# Swapping side chains on a minibinder for a LytTR regulator

A tyrosine marks the site, sharing a stretch of β-strands with a phenylalanine, valines and glutamates. It belongs to the target, a LytTR family transcriptional regulator from Eubacteriales, possibly a single domain of it. All structures and binding effects here were computed, not measured.

Target: MRVNIIENSDTKEIFAEIHCTEVTAEVRRLESYIANFDGRIKGECDREVCYVEIKDILYFESVDNKTFIYTEDKVLTAELRLYEIEKKLSERDFFRCSKSVVVNIGKIVKLKPEISRNIIATLDNGESVVISRRYVPELKRIIGAED

Starting binder: SPELDVDPDSPEGKAMQRLRHLRREIARFRKALGPRASELDYRLLEAAERIAASGLSAEEKQRLVSEVMEAFDAHREAVRRAAQ

Predicted complex (target, then binder):
Amino acid sequence: MRVNIIENSDTKEIFAEIHCTEVTAEVRRLESYIANFDGRIKGECDREVCYVEIKDILYFESVDNKTFIYTEDKVLTAELRLYEIEKKLSERDFFRCSKSVVVNIGKIVKLKPEISRNIIATLDNGESVVISRRYVPELKRIIGAED
Amino acid sequence: SPELDVDPDSPEGKAMQRLRHLRREIARFRKALGPRASELDYRLLEAAERIAASGLSAEEKQRLVSEVMEAFDAHREAVRRAAQ
Repeated sequence: MRVNIIENSDTKEIFAEIHCTEVTAEVRRLESYIANFDGRIKGECDREVCYVEIKDILYFESVDNKTFIYTEDKVLTAELRLYEIEKKLSERDFFRCSKSVVVNIGKIVKLKPEISRNIIATLDNGESVVISRRYVPELKRIIGAED
Repeated sequence: SPELDVDPDSPEGKAMQRLRHLRREIARFRKALGPRASELDYRLLEAAERIAASGLSAEEKQRLVSEVMEAFDAHREAVRRAAQ
């Protein structure tokens, strides 16, 4: 893969083009990596491509083998699997809190332990997600609450 | 909420996950429509809420949630076509 940098004072914002013989899964991953450089993730809403700022994402959820992006006012689909999202956002305070959910730790306003040893995380929009007991030890290490 | 304290990998947990997703998706769709929201938008959300609150088995909830999901998908398509 070759990368060229073209400096032009008439350019109003950074943009990138990917030239390829075929749009493969690898090409789509590169597209998402570039879009994420701006702190955005590519999603789809109402059959339209929609880029979502990472700071606005509450959580990702896998439902019926589809990955959804939840913001306060939108639900979008993403082509990434949760393990790819977890890897992509490892430096962005996102945490896999169950088999099906990757949550934005920065959106959590309350943690409530349950008798089941799960933790109920309340987000800043009032919604809640479950931190499954299997994932609780890792959460405690991340937030410094290992006691 | 009791519905959030279920093992998410169990059949009941899977049914409740689908219902929670459906309710949240419908709620956001209604909010985006604002004054254009129709009686059908309200009816779909109410149906999802009633299924979630019901004493139905996980299997019965899964069947009903699939029916509401299909109805919601058809409704969204109709709204999108009308806006073209």

The 84-residue binder laid its first helix across those strands, with further contacts from its N-terminal loop and third helix. Each mutant was made from, and compared with, the baseline, meaning the best design up to that point.

## 1. H21L+K31Y

When we introduced H21L+K31Y, we saw much looser predicted binding. The binder's His21 had rested against target Val63 and Phe68 and hydrogen-bonded to Tyr70, while its Lys31 only grazed target Glu72. Leucine cannot make that hydrogen bond, a plausible cost, but the mutant gave no reliable pose to inspect.

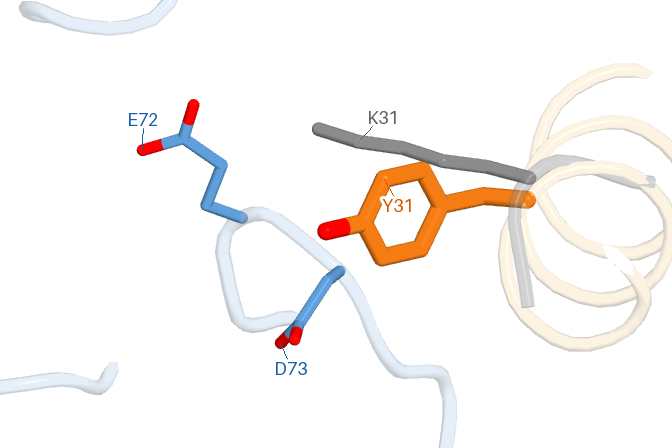
K31Y overlaid on the earlier pose near target Glu72 and Asp73, with the old side chain gray, the new one orange and target residues blue. Throughout, dashed lines are the polar contacts of just the one model drawn; the text goes by what most predictions agree on, which may be fewer bonds.

## 2. E77P+R80K

Predicted affinity for E77P+R80K went down. On helix 3, Glu77 had formed a salt bridge with target Arg47, and Arg80 lay near that same positive charge. Proline removes the acid and may distort the helix, while lysine keeps the repulsion. The docking was too uncertain to confirm either effect.

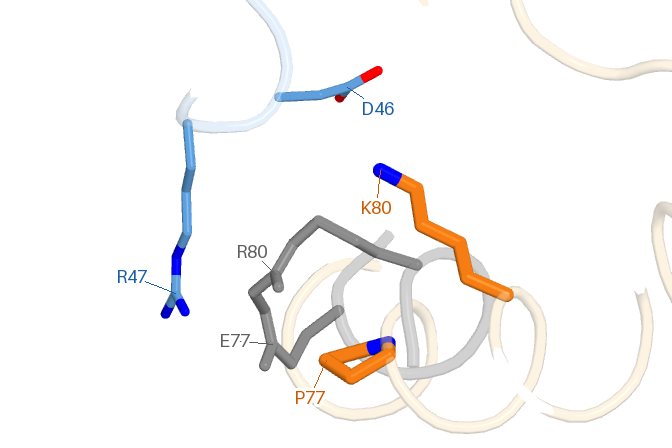
E77P and R80K overlaid on the earlier pose, with target Asp46 and Arg47.

## 3. R18A+K31S

R18A+K31S was classed as strongly affinity-reducing in the prediction, and the binder could not be placed with confidence. Alanine cannot replace the salt bridge and packing between binder Arg18 and target Asp64. That seems a likelier cause than shortening the peripheral Lys31, though the swaps were not separated.

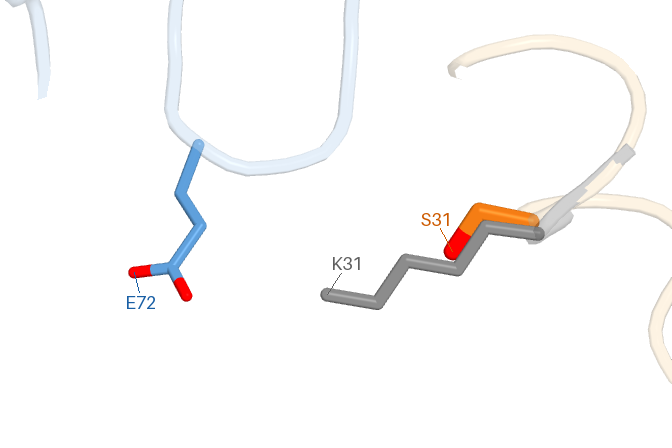
K31S overlaid on the earlier pose beside target Glu72.

## 4. Q17T+H21V+E25F

Here's what Q17T+H21V+E25F did: it sharply lowered predicted affinity. Binder Gln17 had hydrogen-bonded to target Glu61, Ser100 and the Ser62 backbone, His21 to Tyr70, and Glu25 had leaned on target Val75. No dependable pose emerged. Threonine and valine are short, β-branched and poor helix formers, so both reach and helix stability may have suffered.

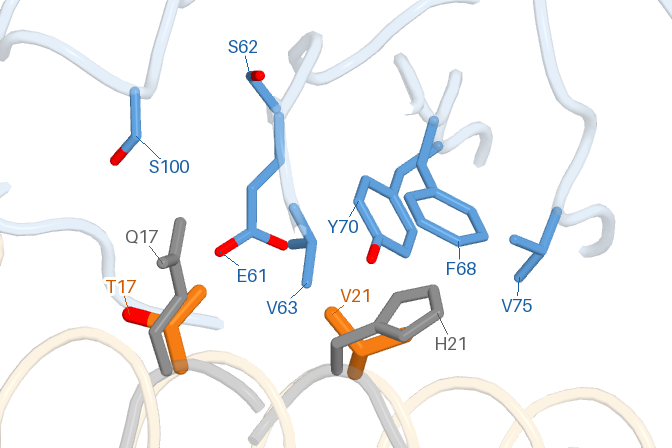
Q17T and H21V with target residues including Glu61, Val63, Phe68 and Tyr70.

## 5. R24E+E25G

With R24E+E25G in place, predicted binding fell steeply and the pose became uncertain. Binder Arg24 had paired with target Glu127 and hydrogen-bonded to Tyr59 and the Ser128 backbone. Glutamate there would face a like charge, while glycine at 25 would give up the contact with target Val75 and probably loosen the helix.

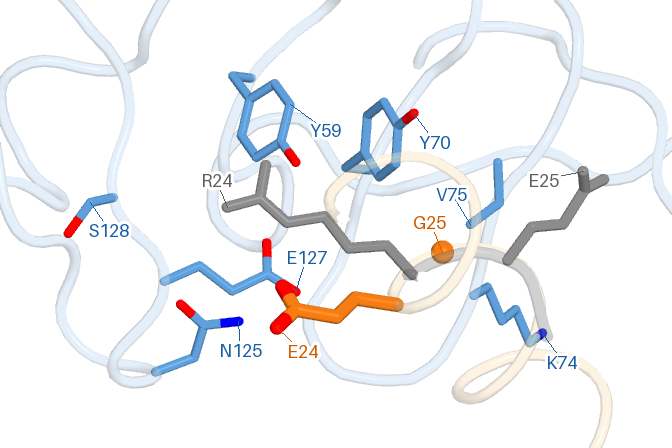
R24E and E25G overlaid on the earlier pose, with target Tyr59, Val75, Glu127 and Ser128.

## 6. R20D+R28K

In R20D+R28K, the modelled association was far weaker than in the baseline, with no trustworthy docking. Binder Arg20 had paired with target Glu61, which aspartate should repel. Arg28 had bridged to target Glu127 and hydrogen-bonded to the backbone of Thr71, Glu72 and Lys74. Lysine keeps the charge but lacks the broad guanidinium group that suits such a network.

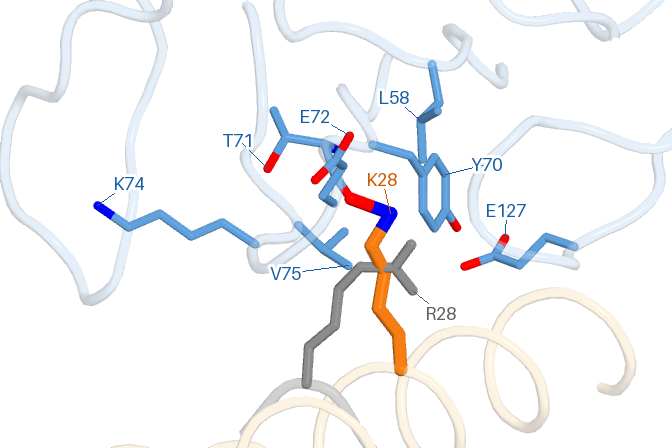
R28K with target Thr71, Glu72, Lys74 and Glu127.

## 7. E25M+A27K

Introducing E25M+A27K gave much tighter predicted binding, and this mutant became the baseline. Met25 lay against target Val75 as glutamate had, but a nonpolar side chain probably suits valine better. Lys27 made no lasting contact. Elsewhere, binder Lys31 gained a salt bridge to target Asp73, and Arg28 lost its hydrogen bond to the target's Lys74 backbone.

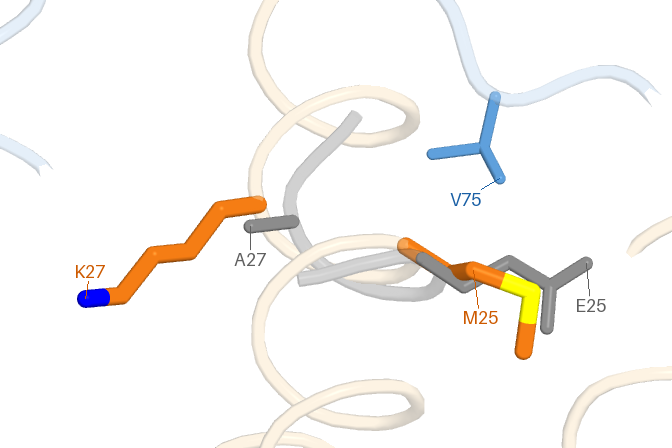
E25M and A27K with target Val75.

## 8. R24K+F29R+D73M

Predicted affinity for R24K+F29R+D73M dropped. Lys24 kept arginine's contacts with target Tyr59 and Tyr70, but paired with Glu61 and let go of Glu127 and the Ser128 backbone, perhaps a poor trade. Binder positions 29 and 73 had no steady contact before or after. The bridge from binder Lys31 to target Asp73 also disappeared.

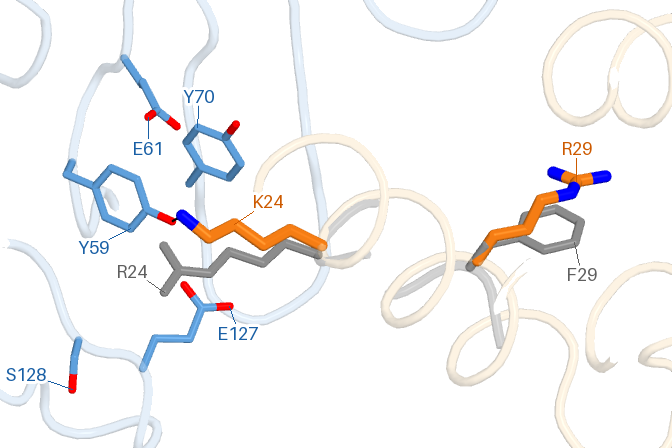
R24K and F29R with target Tyr59, Glu61, Tyr70, Glu127 and Ser128.

## 9. Q17H+K31E

The prediction classed Q17H+K31E as strongly affinity-reducing. His17 preserved glutamine's contacts with target Glu61, Ser62 and Val63, whereas Glu31 lost lysine's salt bridges to target Glu72 and Asp73. An acid beside that acidic loop is the more obvious suspect. The binder's N-terminal loop picked up contacts with target Asn118, Val130 and Ser132, evidently without compensating.

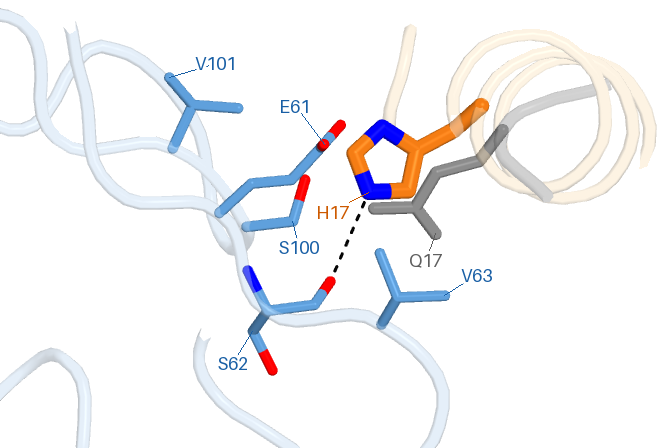
Q17H with target Glu61, Ser62, Val63 and Ser100.

## 10. V6L+P8E

V6L+P8E raised predicted affinity and was carried forward. Pro8 had made no steady contact, but Glu8 lay along target Lys99 and hydrogen-bonded to its backbone and to Ser100. A carboxylate suits those donors, which may explain the gain. Position 6 stayed out of the interface, and binder Asp5 gained a hydrogen bond to target Asn118.

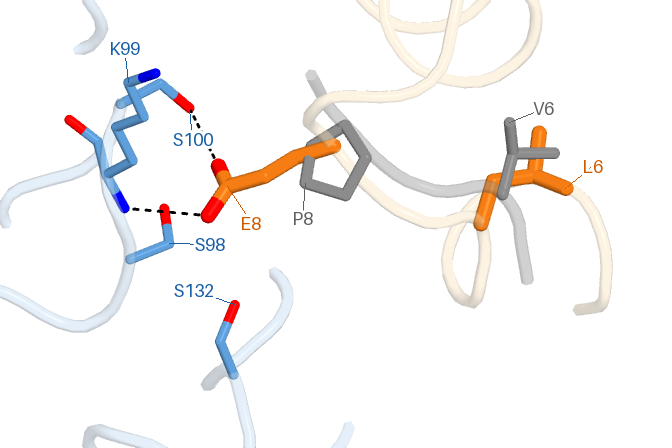
P8E and V6L with target Ser98, Lys99, Ser100 and Ser132.

## 11. R18K+R76H

With R18K+R76H in place, predicted binding fell a long way. Lys18 retained the packing and salt bridge with target Asp64. On helix 3, His76 made a hydrogen bond to target Asp46 where arginine had made a salt bridge. Losing that charge may have mattered, but such modest contact changes hardly explain so large a drop.

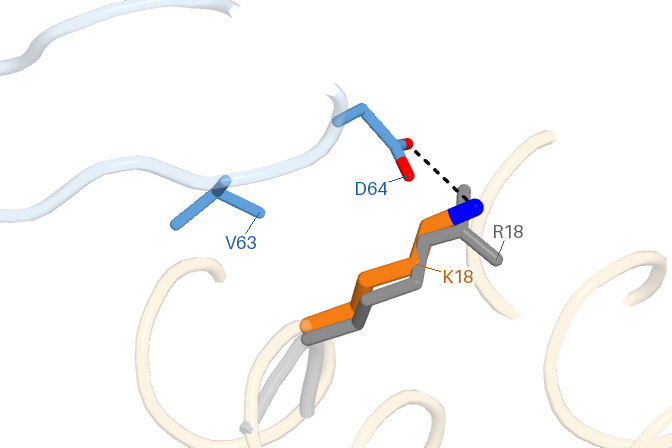
R18K with target Val63 and Asp64.

## 12. D9S+H21Y

In D9S+H21Y, the computed interaction was much weaker than in the baseline, and the binder's placement was unresolved. Serine cannot form the salt bridge that binder Asp9 had made with target Lys99. Tyrosine at 21 can hydrogen-bond, but its length may not fit histidine's place among target Val63, Phe68 and Tyr70.

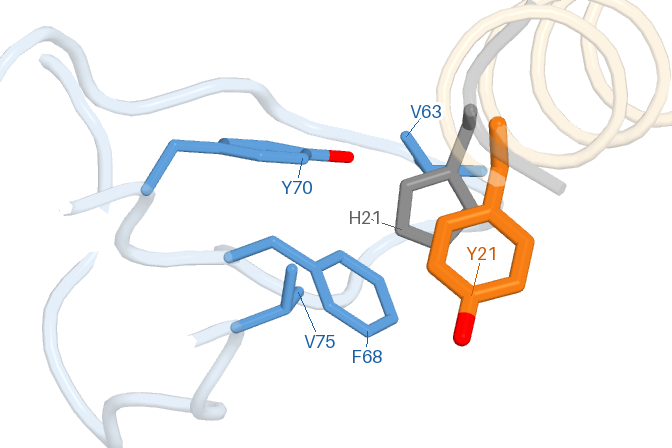
H21Y with target Val63, Phe68, Tyr70 and Val75.

## 13. L4D+M69R

When we introduced L4D+M69R, predicted binding loosened. Binder Leu4 had covered target Ile120 and Val130; aspartate left that nonpolar patch and only brushed Arg133 and Arg134. Neighbouring Asp5 lost its hydrogen bonds to target Ser116 and Asn118, suggesting that leucine had anchored the loop. Arg69 lacked even methionine's faint contact with target Asp64.

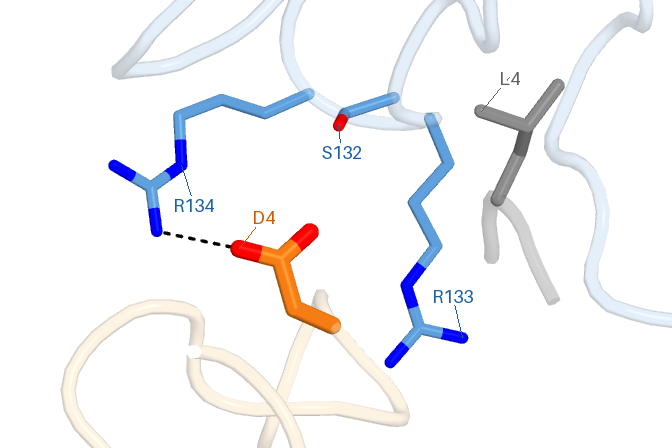
L4D with target Ser132, Arg133 and Arg134, the old binder overlaid on the new pose.

## 14. D9Q+H21F

Predicted affinity for D9Q+H21F went down sharply. Phe21 still rested on target Val63 and Phe68 but lost the hydrogen bond to Tyr70, so nonpolar contact alone may not suffice there. Gln9, however, also gave up the salt bridge to target Lys99, and binder Leu4 and Asp5 slipped from target Ile120 and Ser116. Either swap could be responsible.

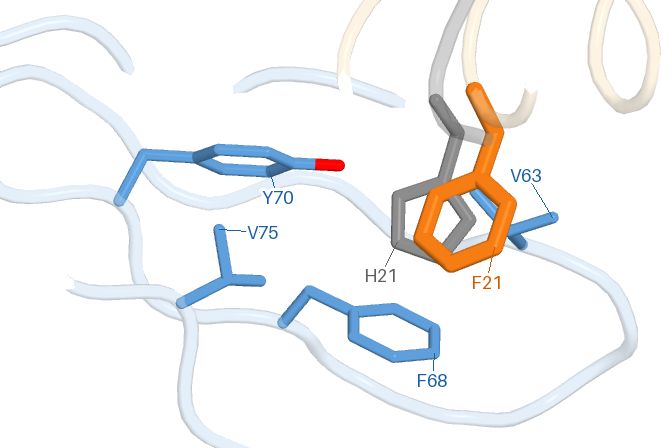
H21F with target Val63, Phe68, Tyr70 and Val75.

## 15. L6V+E8P+M25E

L6V+E8P+M25E was classed as strongly affinity-reducing in the model. It restored the starting sequence except for Lys27. Pro8 lost the hydrogen bonds to target Lys99 and Ser100, Val6 made no steady contact, and Glu25 still touched target Val75. The fall was larger than the gain from V6L+P8E, hinting that Met25 contributed too.

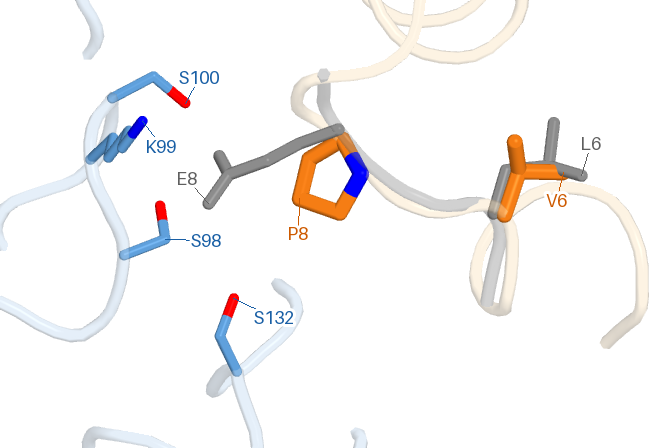
E8P and L6V with target Ser98, Lys99, Ser100 and Ser132.

## 16. E8K+D9I+R24L

E8K+D9I+R24L greatly lowered predicted affinity and shifted the pose. Lys8 and Ile9 both lost hold of target Lys99, as one might expect without their acids. Leu24 touched target Tyr70 and Glu127 but had none of arginine's polar bonds. Binder Arg20 took over those to target Tyr59 and Ser128, while Leu4 left its nonpolar patch.

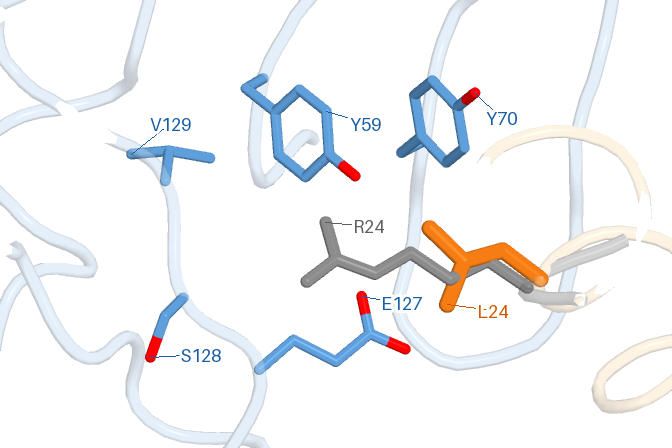
R24L with target Tyr59, Tyr70, Glu127 and Ser128.

## 17. H21Y+R24K

With H21Y+R24K in place, predicted binding fell heavily, and no convincing pose was found. Binder His21 and Arg24 had both contacted target Tyr70, so the swaps probably disturbed the same part of the site. Each had already appeared in a weaker mutant, though neither was tested alone.

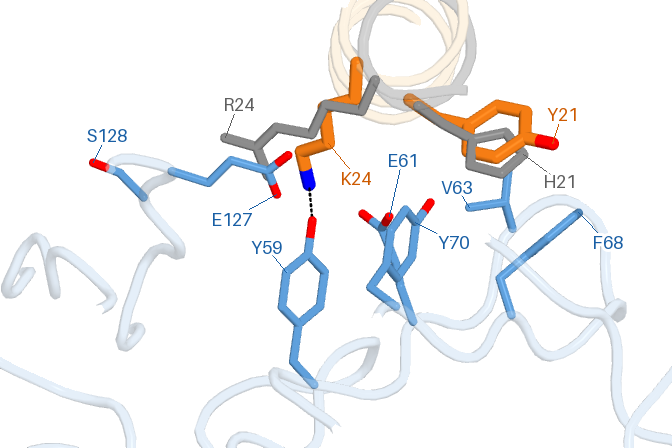
R24K and H21Y with target residues including Tyr59, Phe68, Tyr70 and Glu127.

## 18. F29R+L40E+Q62N

In F29R+L40E+Q62N, the predicted association was stronger than in the baseline, and the swaps were kept. None of these binder positions held a steady target contact before or after, and Lys31 lost its bridge to target Asp73. The contacts therefore do not explain the gain. F29R had also appeared in the weaker mutant 8, so its own effect is unclear.

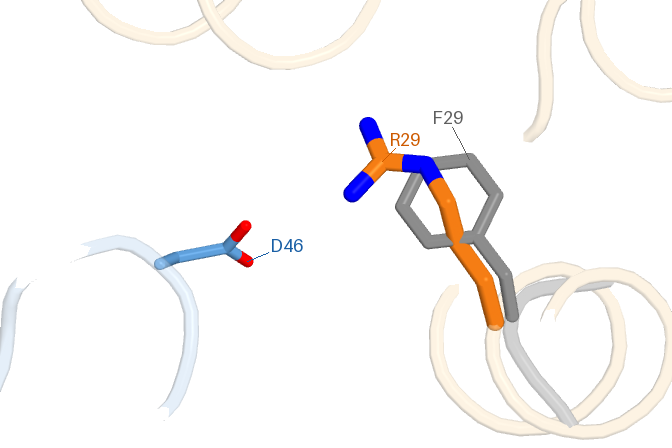
F29R with target Asp46.

## The resulting design

Mutant 18 was the best overall, carrying V6L+P8E+E25M+A27K+F29R+L40E+Q62N. It had a confidently modelled interface and was predicted to bind far better than the start.

Final binder: SPELDLDEDSPEGKAMQRLRHLRRMIKRRRKALGPRASEEDYRLLEAAERIAASGLSAEEKNRLVSEVMEAFDAHREAVRRAAQ

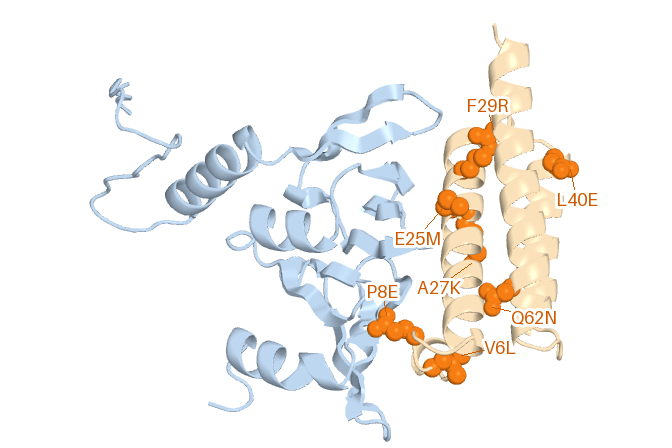
The final complex, with the target pale blue, the binder pale orange and side chains that differ from the start as orange spheres.

## What this target wants

The predictions favor a first helix that combines packing with polar bonds: Gln17 at target Glu61, Arg18 at Asp64, and His21 against Val63 and Phe68, bonded to Tyr70. They favor arginines at binder 24 and 28 around target Glu127, and a nonpolar methionine at 25 over target Val75.

In the N-terminal loop, they favor Leu4 on target Ile120 and Val130, with acids at binder 8 and 9 by target Lys99. On helix 3, the preferred designs kept Arg76 and Glu77 opposite target Asp46 and Arg47.

They disfavor acids at binder 4, 20, 24 and 31, proline at 77, and every replacement tried for His21. Even lysine in place of an interface arginine always came with weaker predicted binding. Because swaps were always made in groups, these preferences for single positions remain inferences.